# Fitting a helical minibinder to a bacterial thioesterase

The site on multifunctional acyl-CoA thioesterase I/protease I/lysophospholipase L1, from Pseudomonadota, posed a problem of mixed chemistry. Its loops and helices set greasy side chains beside charges and backbone amides, so a binder had to cover hydrocarbon without stranding polar groups.

Target sequence: MFFLAMLAASASAYSAPKTVLVVGDSLSAEYGITRGTGWVALLEQKLKREKIPARIVNASVSGETTIGGRTRLPALLEQHKPDIVVLELGANDGLRGLPVASAEGNLRAMVSMAQQKNAKVMLVGMRMPPNYGRAYTESFFNMFKKVSLDTKSPLVPFMLEGVADKPALFQQDRLHPLAAAHPIILNNIWPQFAPLVKK

Starting binder, 88 residues: MSPAQRRFERNARLVLRMLRDMRRRNRAGRFIPRSDFRAAFKVFVLLDEALKAAGKPDPRDSRRVFRANQDLEDLIAADFALRTAAAQ

In silico complex, binder last:
């Protein structure tokens, strides 16, 4: 009787694996690279190597916009009930010239939906090229920071830091990174991600 | 033809014309204005919403919307490549 109670207490001390839901675009969906070579796959490998109990659900869709992600998120939250949501969206809004205020509103709605389900949210930021106009580029970049501060959500400021200025790390379209860029992308993401999954 | 299907057909023809004009511009070595991408995306959203509202959409209409989305993404990438090369 006493020994069985001690075993039950020991079993209850084990940390259940956290479920991480990634809602991103082509940069998270492995567009144009070998499956298993993108940063989400590399993150899963890193978690295993470091013996951090976590389960990754990658729900990323190539070409996805913030309105597209907002539309899909309620069902994804219900289906997967994640502890952590990673939002890697906005680049396709910028490439299409969509209003920053609209993208911001969609990101805020997605963060609110996830937080109401007791999930923590990490935002993955992006910077548009300077030839998109300084006012637009600055507003787009600052949008992520504003949402991060207002919602108390961690922010990776620029996913492509150390990649964007290296043409050799991009596919022929000069838009999508090669597999070789993804270790750098993971290194940009890990410092903000690690505290969420280790708690 | 229902009013909803008439609207879908009108929007499908519109987005195809927009994409065709964008492709012609890109082939001529000219940048596509971002407002053109924005306008085409708005029409694409209307098409996608119409398919979802239909419940059991005609497979031909589903393929048209899928192709339009793929064409839009391909044009964005082609325009980005052109702008990047021009900056070098």
């Amino acid at each position: 009787m006493f020994f069985l109670a001690m075993l039950a207490a020991s079993a209850s001390a084990y940390s259940a694996p956290k479920t991480v839901l990634v809602v991103g675009d082509s940069l998270s969906a492995e567009y144009g690279i070998t499956r298993g070579t993108g940063w989400v796959a590399l993150l899963e490998q890193k978690l295993k190597r470091e013996k951090i109990p976590a389960r990754i659900v990658n729900a990323s869709v190539s070409g996805e916009t913030t309105i597209g992600g907002r539309t899909r998120l309620p069902a994804l939250l219900e289906q997967h009930k994640p502890d952590i949501v990673v939002l890697e969206l906005g680049a396709n809004d910028g490439l299409r010239g969509l209003p920053v205020a609209s993208a911001e509103g969609n990101l805020r709605a997605m963060v609110s939906m996830a937080q109401q389900k007791n999930a923590k949210v990490m935002l993955v930021g992006m910077r548009m090229p300077p030839n998109y106009g300084r006012a637009y580029t600055e507003s787009f970049f600052n949008m992520f920071k504003k949402v991060s501060l207002d919602t108390k959500s961690p922010l990776v400021p620029f996913m492509l830091e150390g990649v964007a200025d290296k043409p050799a790390l991009f596919q022929q379209d000069r838009l999508h990174p090669l597999a070789a860029a993804h270790p750098i992308i993971l290194n940009n993401i890990w410092p903000q991600f690690a505290p969420l999954v280790k708690k | 033809m229902s009013p909803a299907q008439r609207r879908f057909e009108r929007n499908a023809r519109l987005v195809l014309r927009m994409l065709r004009d964008m492709r012609r511009r890109n082939r001529a070595g000219r940048f596509i204005p971002r407002s053109d991408f924005r306008a085409a995306f708005k029409v694409f959203v209307l098409l996608d919403e119409a398919l979802k509202a239909a419940g059991k959409p005609d497979p031909r209409d589903s393929r048209r919307v899928f192709r339009a989305n793929q064409d839009l993404e391909d044009l964005i990438a082609a325009d980005f490549a052109l702008r990047t090369a021009a900056a070098q």

All structures, and every gain or loss in binding, were computed rather than measured. Each trial mutated the parent sequence, meaning the best design up to that point.

## 1. R38V and E73D

With R38V and E73D, predicted binding weakened sharply. Binder Arg38 had hydrogen-bonded to the target backbone at Arg96 and Gly97, while Glu73 formed a salt bridge with target Arg96. The shorter replacements may have lacked reach, but no reliable complex emerged to show this.

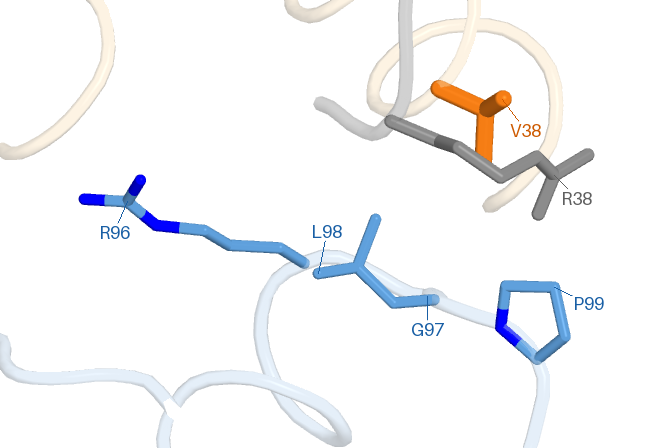
R38V beside target Arg96, Gly97 and Leu98, with the old side chain gray, the new orange and the target blue. Here and below, any dashes link polar atoms that lie close in one sampled model; the text counts only contacts that most of the models share.

## 2. F41G

The F41G variant's modelled grip loosened greatly, leaving its placement uncertain. Binder Phe41, on helix 2, had rested against target Thr65, Ile67, Arg96 and Leu98. In this sequence, apparently, nothing made up for the missing ring.

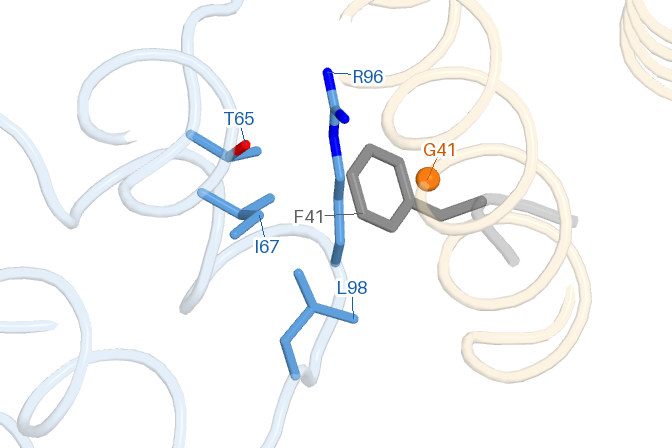
F41G near target Thr65, Ile67, Arg96 and Leu98.

## 3. F80P

The F80P mutant looked like a long step backward in prediction, with no dependable docking. Binder Phe80 had nestled against target Leu95, Pro129, Arg174 and Leu175. Proline probably sacrificed that packing and strained helix 3.

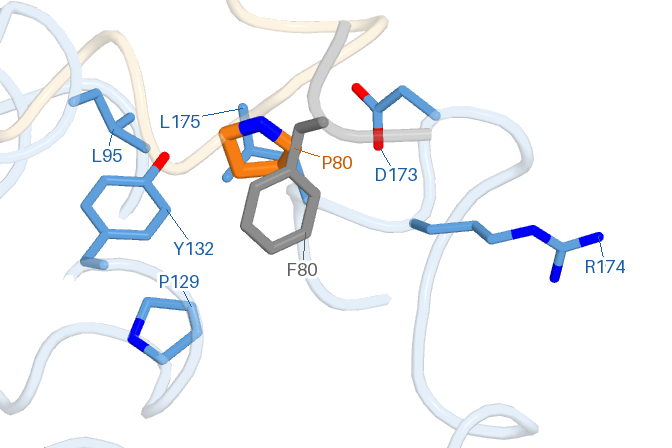
F80P overlaid on the parent's pose, near target Leu95, Pro129, Arg174 and Leu175.

## 4. F44L and T84A

The F44L/T84A variant was predicted to bind better and became the parent sequence. Binder position 44 made no consistent target contact before or after, and Ala84 touched target Arg174 as threonine had. Elsewhere, binder Glu73 gained a hydrogen bond to the target's Gly63 backbone. Alanine's preference for helices may have helped, but neither mutation was tested alone.

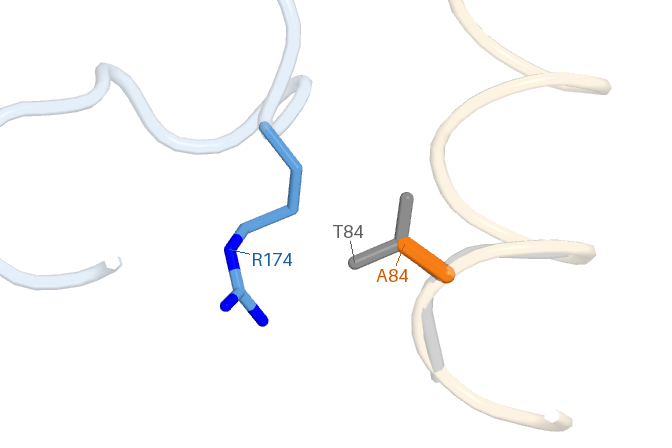
T84A beside target Arg174.

## 5. R34P and F80L

Incorporating R34P and F80L greatly reduced computed affinity, and no clear complex formed. Binder Arg34 had hydrogen-bonded to the target's Gly94 backbone and leaned on Gly97 and Tyr132. Proline may have distorted helix 2, while leucine offered less surface than Phe80.

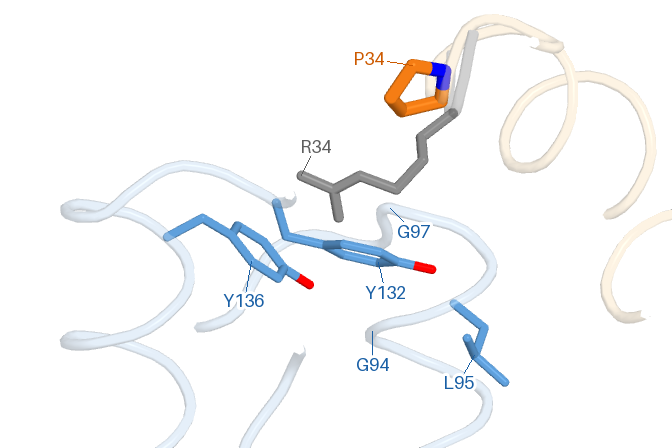
R34P overlaid on the parent's pose, near target Gly94, Gly97 and Tyr132.

## 6. E73G and F80M

In silico, E73G with F80M lowered affinity steeply, leaving no trustworthy arrangement. Glycine removed the binder side chain that had met target Ser62 and Gly63, and flexible methionine replaced the ring against target Leu95 and Leu175. Either could have been responsible.

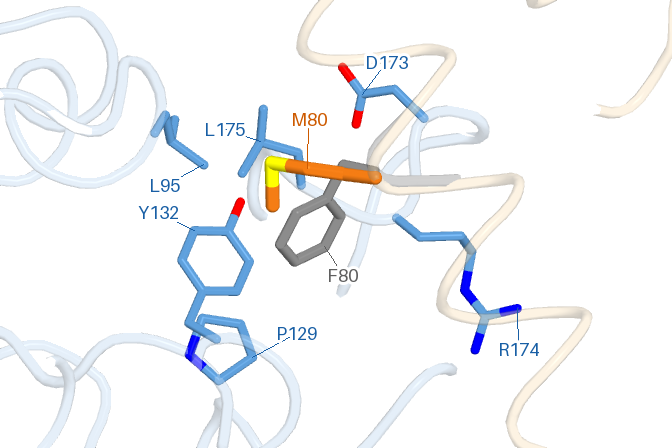
F80M overlaid on the parent's pose, near target Leu95 and Leu175.

## 7. I76D and F80V

With I76D and F80V, predicted binding fell drastically, and the binder found no settled position. Its Ile76 had lain against target Leu95 and Arg96. Burying aspartate beside leucine was probably costly, as was shrinking the neighbouring Phe80.

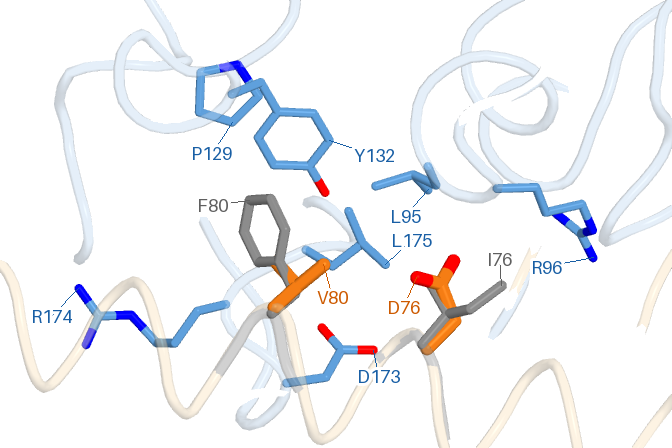
I76D and F80V overlaid on the parent's pose, near target Leu95, Arg96 and Leu175.

## 8. R34F and R38P

The R34F/R38P variant's modelled grip loosened severely, with no credible docking. Both binder arginines had hydrogen-bonded to the target backbone between Gly94 and Gly97. Neither new side chain could do so, and proline may also have kinked helix 2.

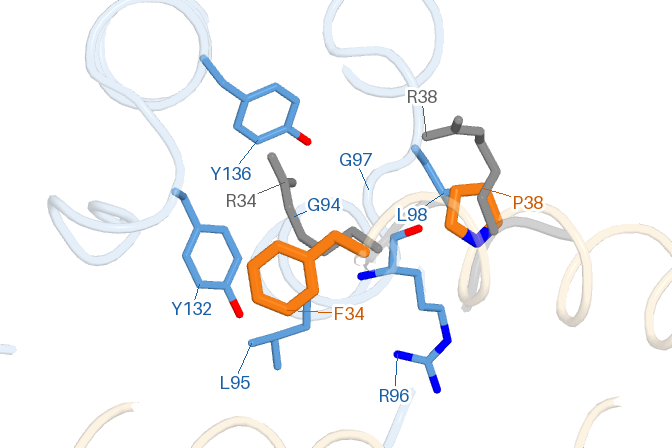
R34F and R38P overlaid on the parent's pose, near target Gly94, Arg96 and Gly97.

## 9. F41G

This time, the F41G mutant looked like a large predicted improvement, and it became the parent sequence. Gly41 only grazed target Arg96 and Leu98, and the binder shifted. Its Val45 now met target Leu98, while its Asp48 lay against target Ile67 and hydrogen-bonded through its own backbone to target Thr71. Binder Arg34 and Arg38 lost their bonds to the target backbone at Gly94 and Arg96, respectively.

Removing the ring plausibly let helix 2 settle differently. Only F44L and T84A separated this variant from that of trial 2, so glycine's effect depended on its background.

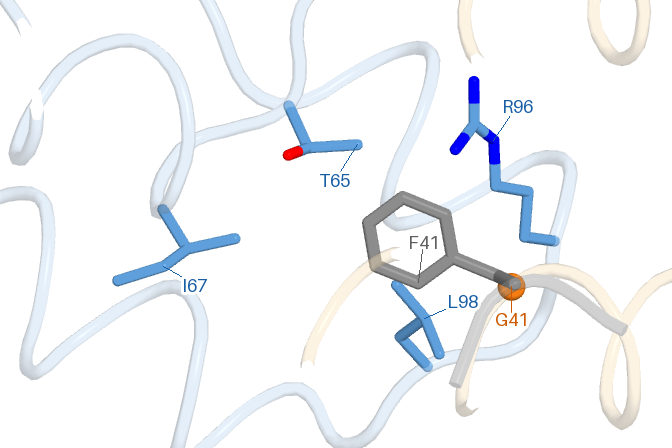
F41G near target Thr65, Ile67, Arg96 and Leu98.

## 10. E49D and N69I

The E49D/N69I variant was predicted to bind far worse and could not be placed reliably. Binder Glu49 had touched target Ile67, while Asn69 hydrogen-bonded to target Arg96 through both backbone and side chain. Losing that amide was a plausible cause, although shortening Glu49 may have contributed.

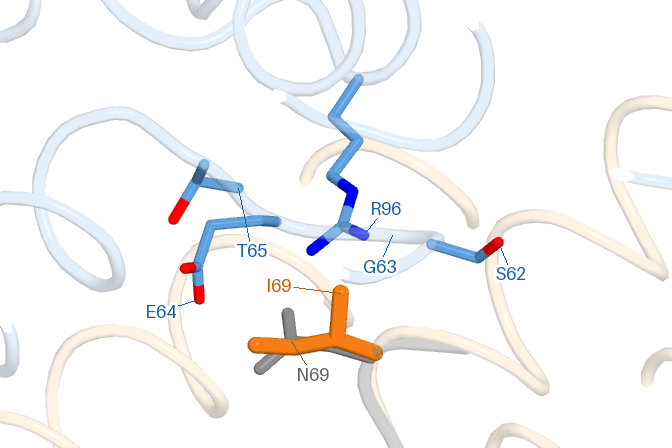
N69I overlaid on the parent's pose, near target Gly63 and Arg96.

## 11. K52L and F66R

Incorporating K52L and F66R boosted computed affinity, and both were carried forward. Binder Lys52 had held a positive charge near target Arg70. Leucine kept the packing against target Arg70 and Thr71, presumably without the repulsion. Binder position 66 meanwhile traded contact with target Arg72 for Val61, so the credit could not be assigned.

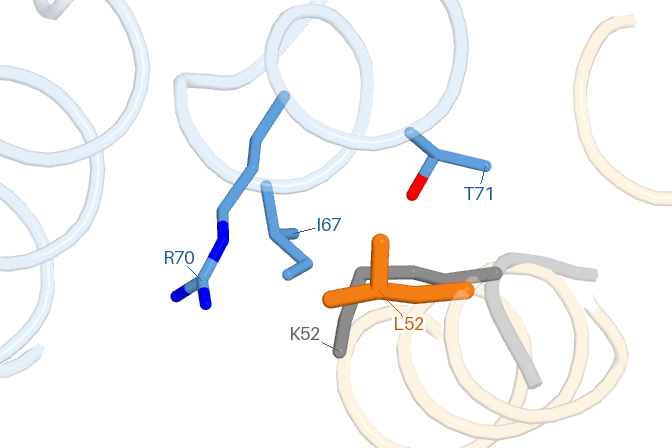
K52L near target Ile67, Arg70 and Thr71.

## 12. K42I

In silico, K42I left affinity about the same, and the parent sequence stayed. Both lysine and isoleucine merely brushed target Leu98, suggesting a peripheral position.

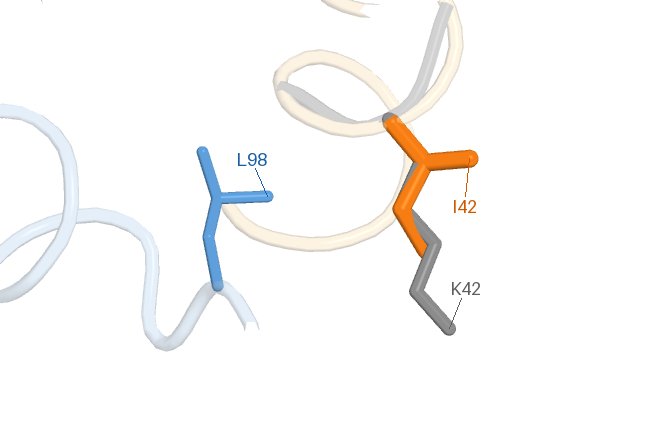
K42I beside target Leu98.

## 13. Q70R

With Q70R, predicted binding held steady, and the mutation was not kept. Arginine rested against target Ser62 as glutamine had, its charge apparently adding little.

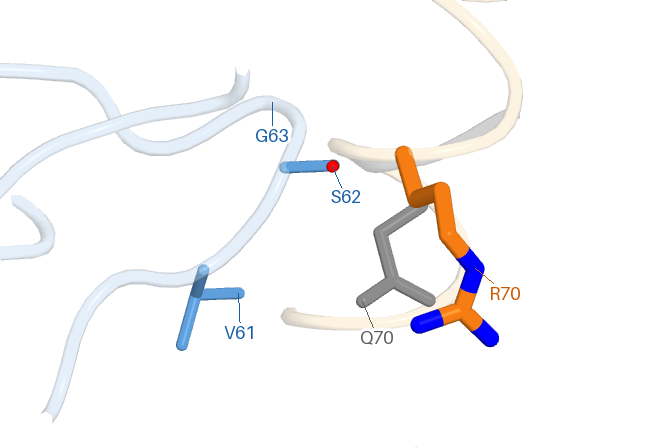
Q70R near target Val61, Ser62 and Gly63.

## 14. L44W and E73Y

The L44W/E73Y variant's modelled grip loosened greatly. Binder Leu44 had scarcely reached target Arg96, whereas Trp44 met Thr65 and Ile67. Binder Tyr73 retained glutamate's hydrogen bonding to target Ser26 and His176. Elsewhere, the backbone bonds from binder Asp48 to target Thr71 and binder Asn69 to target Arg96 gave way to other hydrogen bonds. The bulky rings may have disturbed the fit, though the contacts did not clearly explain so large a loss.

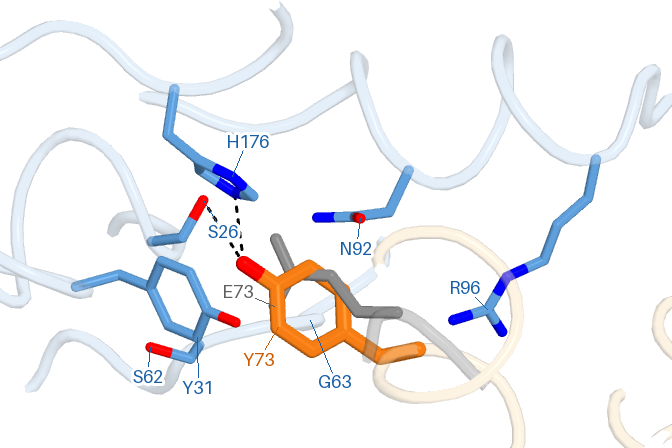
E73Y near target Ser26, Tyr31 and His176.

## 15. D48P and N69S

The D48P/N69S mutant looked like a major setback in prediction. Binder Pro48 touched target Ile67 and Thr71 but lost the backbone hydrogen bond. Binder Ser69 met target Gly63 and gave up asparagine's bonds to Arg96. The new packing apparently could not replace those polar links.

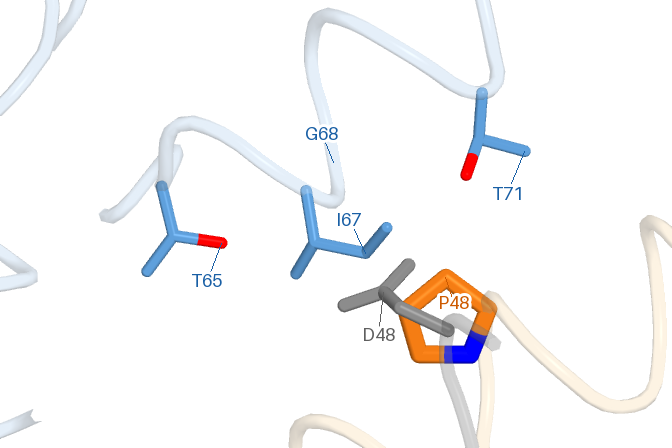
D48P near target Ile67 and Thr71.

## 16. D48E and A84L

The D48E/A84L variant was predicted to bind about equally and was not retained. Binder Glu48 still engaged target Ile67 and Thr71 but approached the like-charged Glu64, while binder Leu84 pressed more fully against target Arg174. Gains and costs may have cancelled.

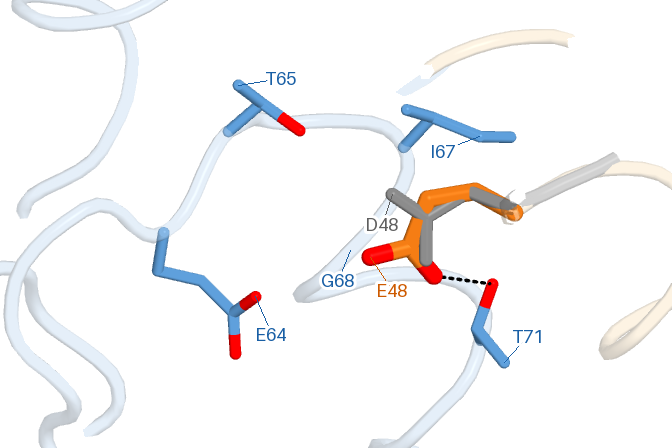
D48E near target Glu64, Ile67 and Thr71.

## 17. R38N and V45M

Incorporating R38N and V45M hardly altered computed affinity, so the parent sequence stood. Binder Asn38 hydrogen-bonded to the target backbone at Arg96 and Gly97, residues that arginine had only skimmed. Met45, however, lost valine's close fit with target Leu98, perhaps offsetting that gain.

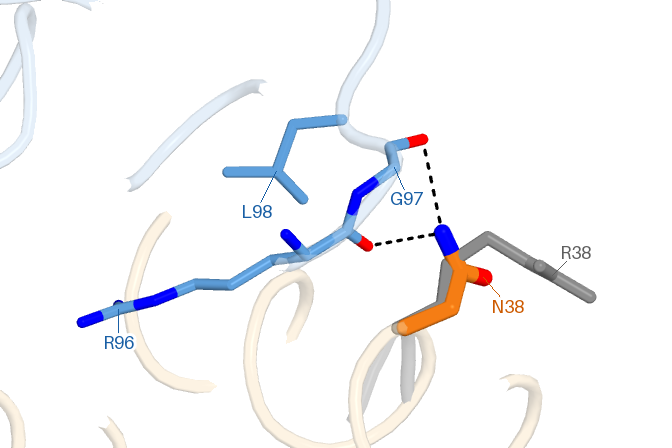
R38N near target Arg96, Gly97 and Leu98.

## What the target wants

The best design came from trial 11. It carried F41G, F44L, K52L, F66R and T84A, and was predicted to bind far better than the start, with a confidently modelled interface.

Final sequence: MSPAQRRFERNARLVLRMLRDMRRRNRAGRFIPRSDFRAAGKVLVLLDEALLAAGKPDPRDSRRVRRANQDLEDLIAADFALRAAAAQ

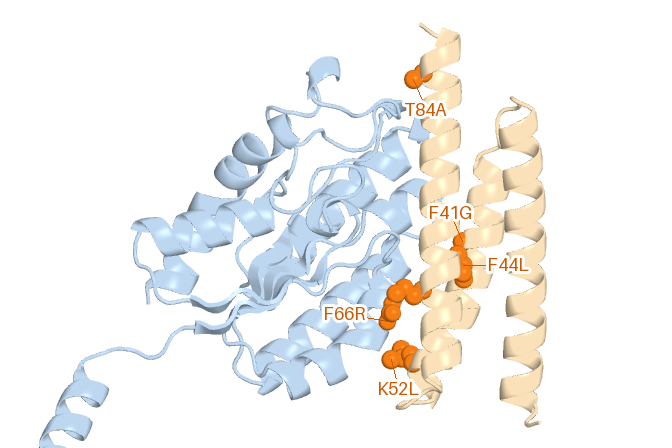
The final complex, with the target pale blue, the binder pale orange and side chains differing from the start as orange spheres.

The predictions favored a polar centre on binder helix 3: an amide at Asn69 for target Arg96, and a carboxylate at Glu73 for target Ser26, His176 and the Gly63 backbone. Nearby, binder Asp74 hydrogen-bonded to target Tyr31, and the aromatic Phe80 covered target Asp173 and Leu175.

On helix 2, they favored glycine at 41, though only with F44L and T84A present. The preferred arrangement set binder Arg34 against target Asn131 and Tyr132, compact Val45 against target Leu98, Asp48 against target Ile67 and Thr71, and uncharged Leu52 beside target Arg70. Binder positions 42 and 70 tolerated the replacements tried.

The predictions disfavored variants that put proline in either helix, replaced Asn69, Glu73 or Phe80, or placed a charge at 76. Most of those mutations came in pairs, so their individual costs remained inferences.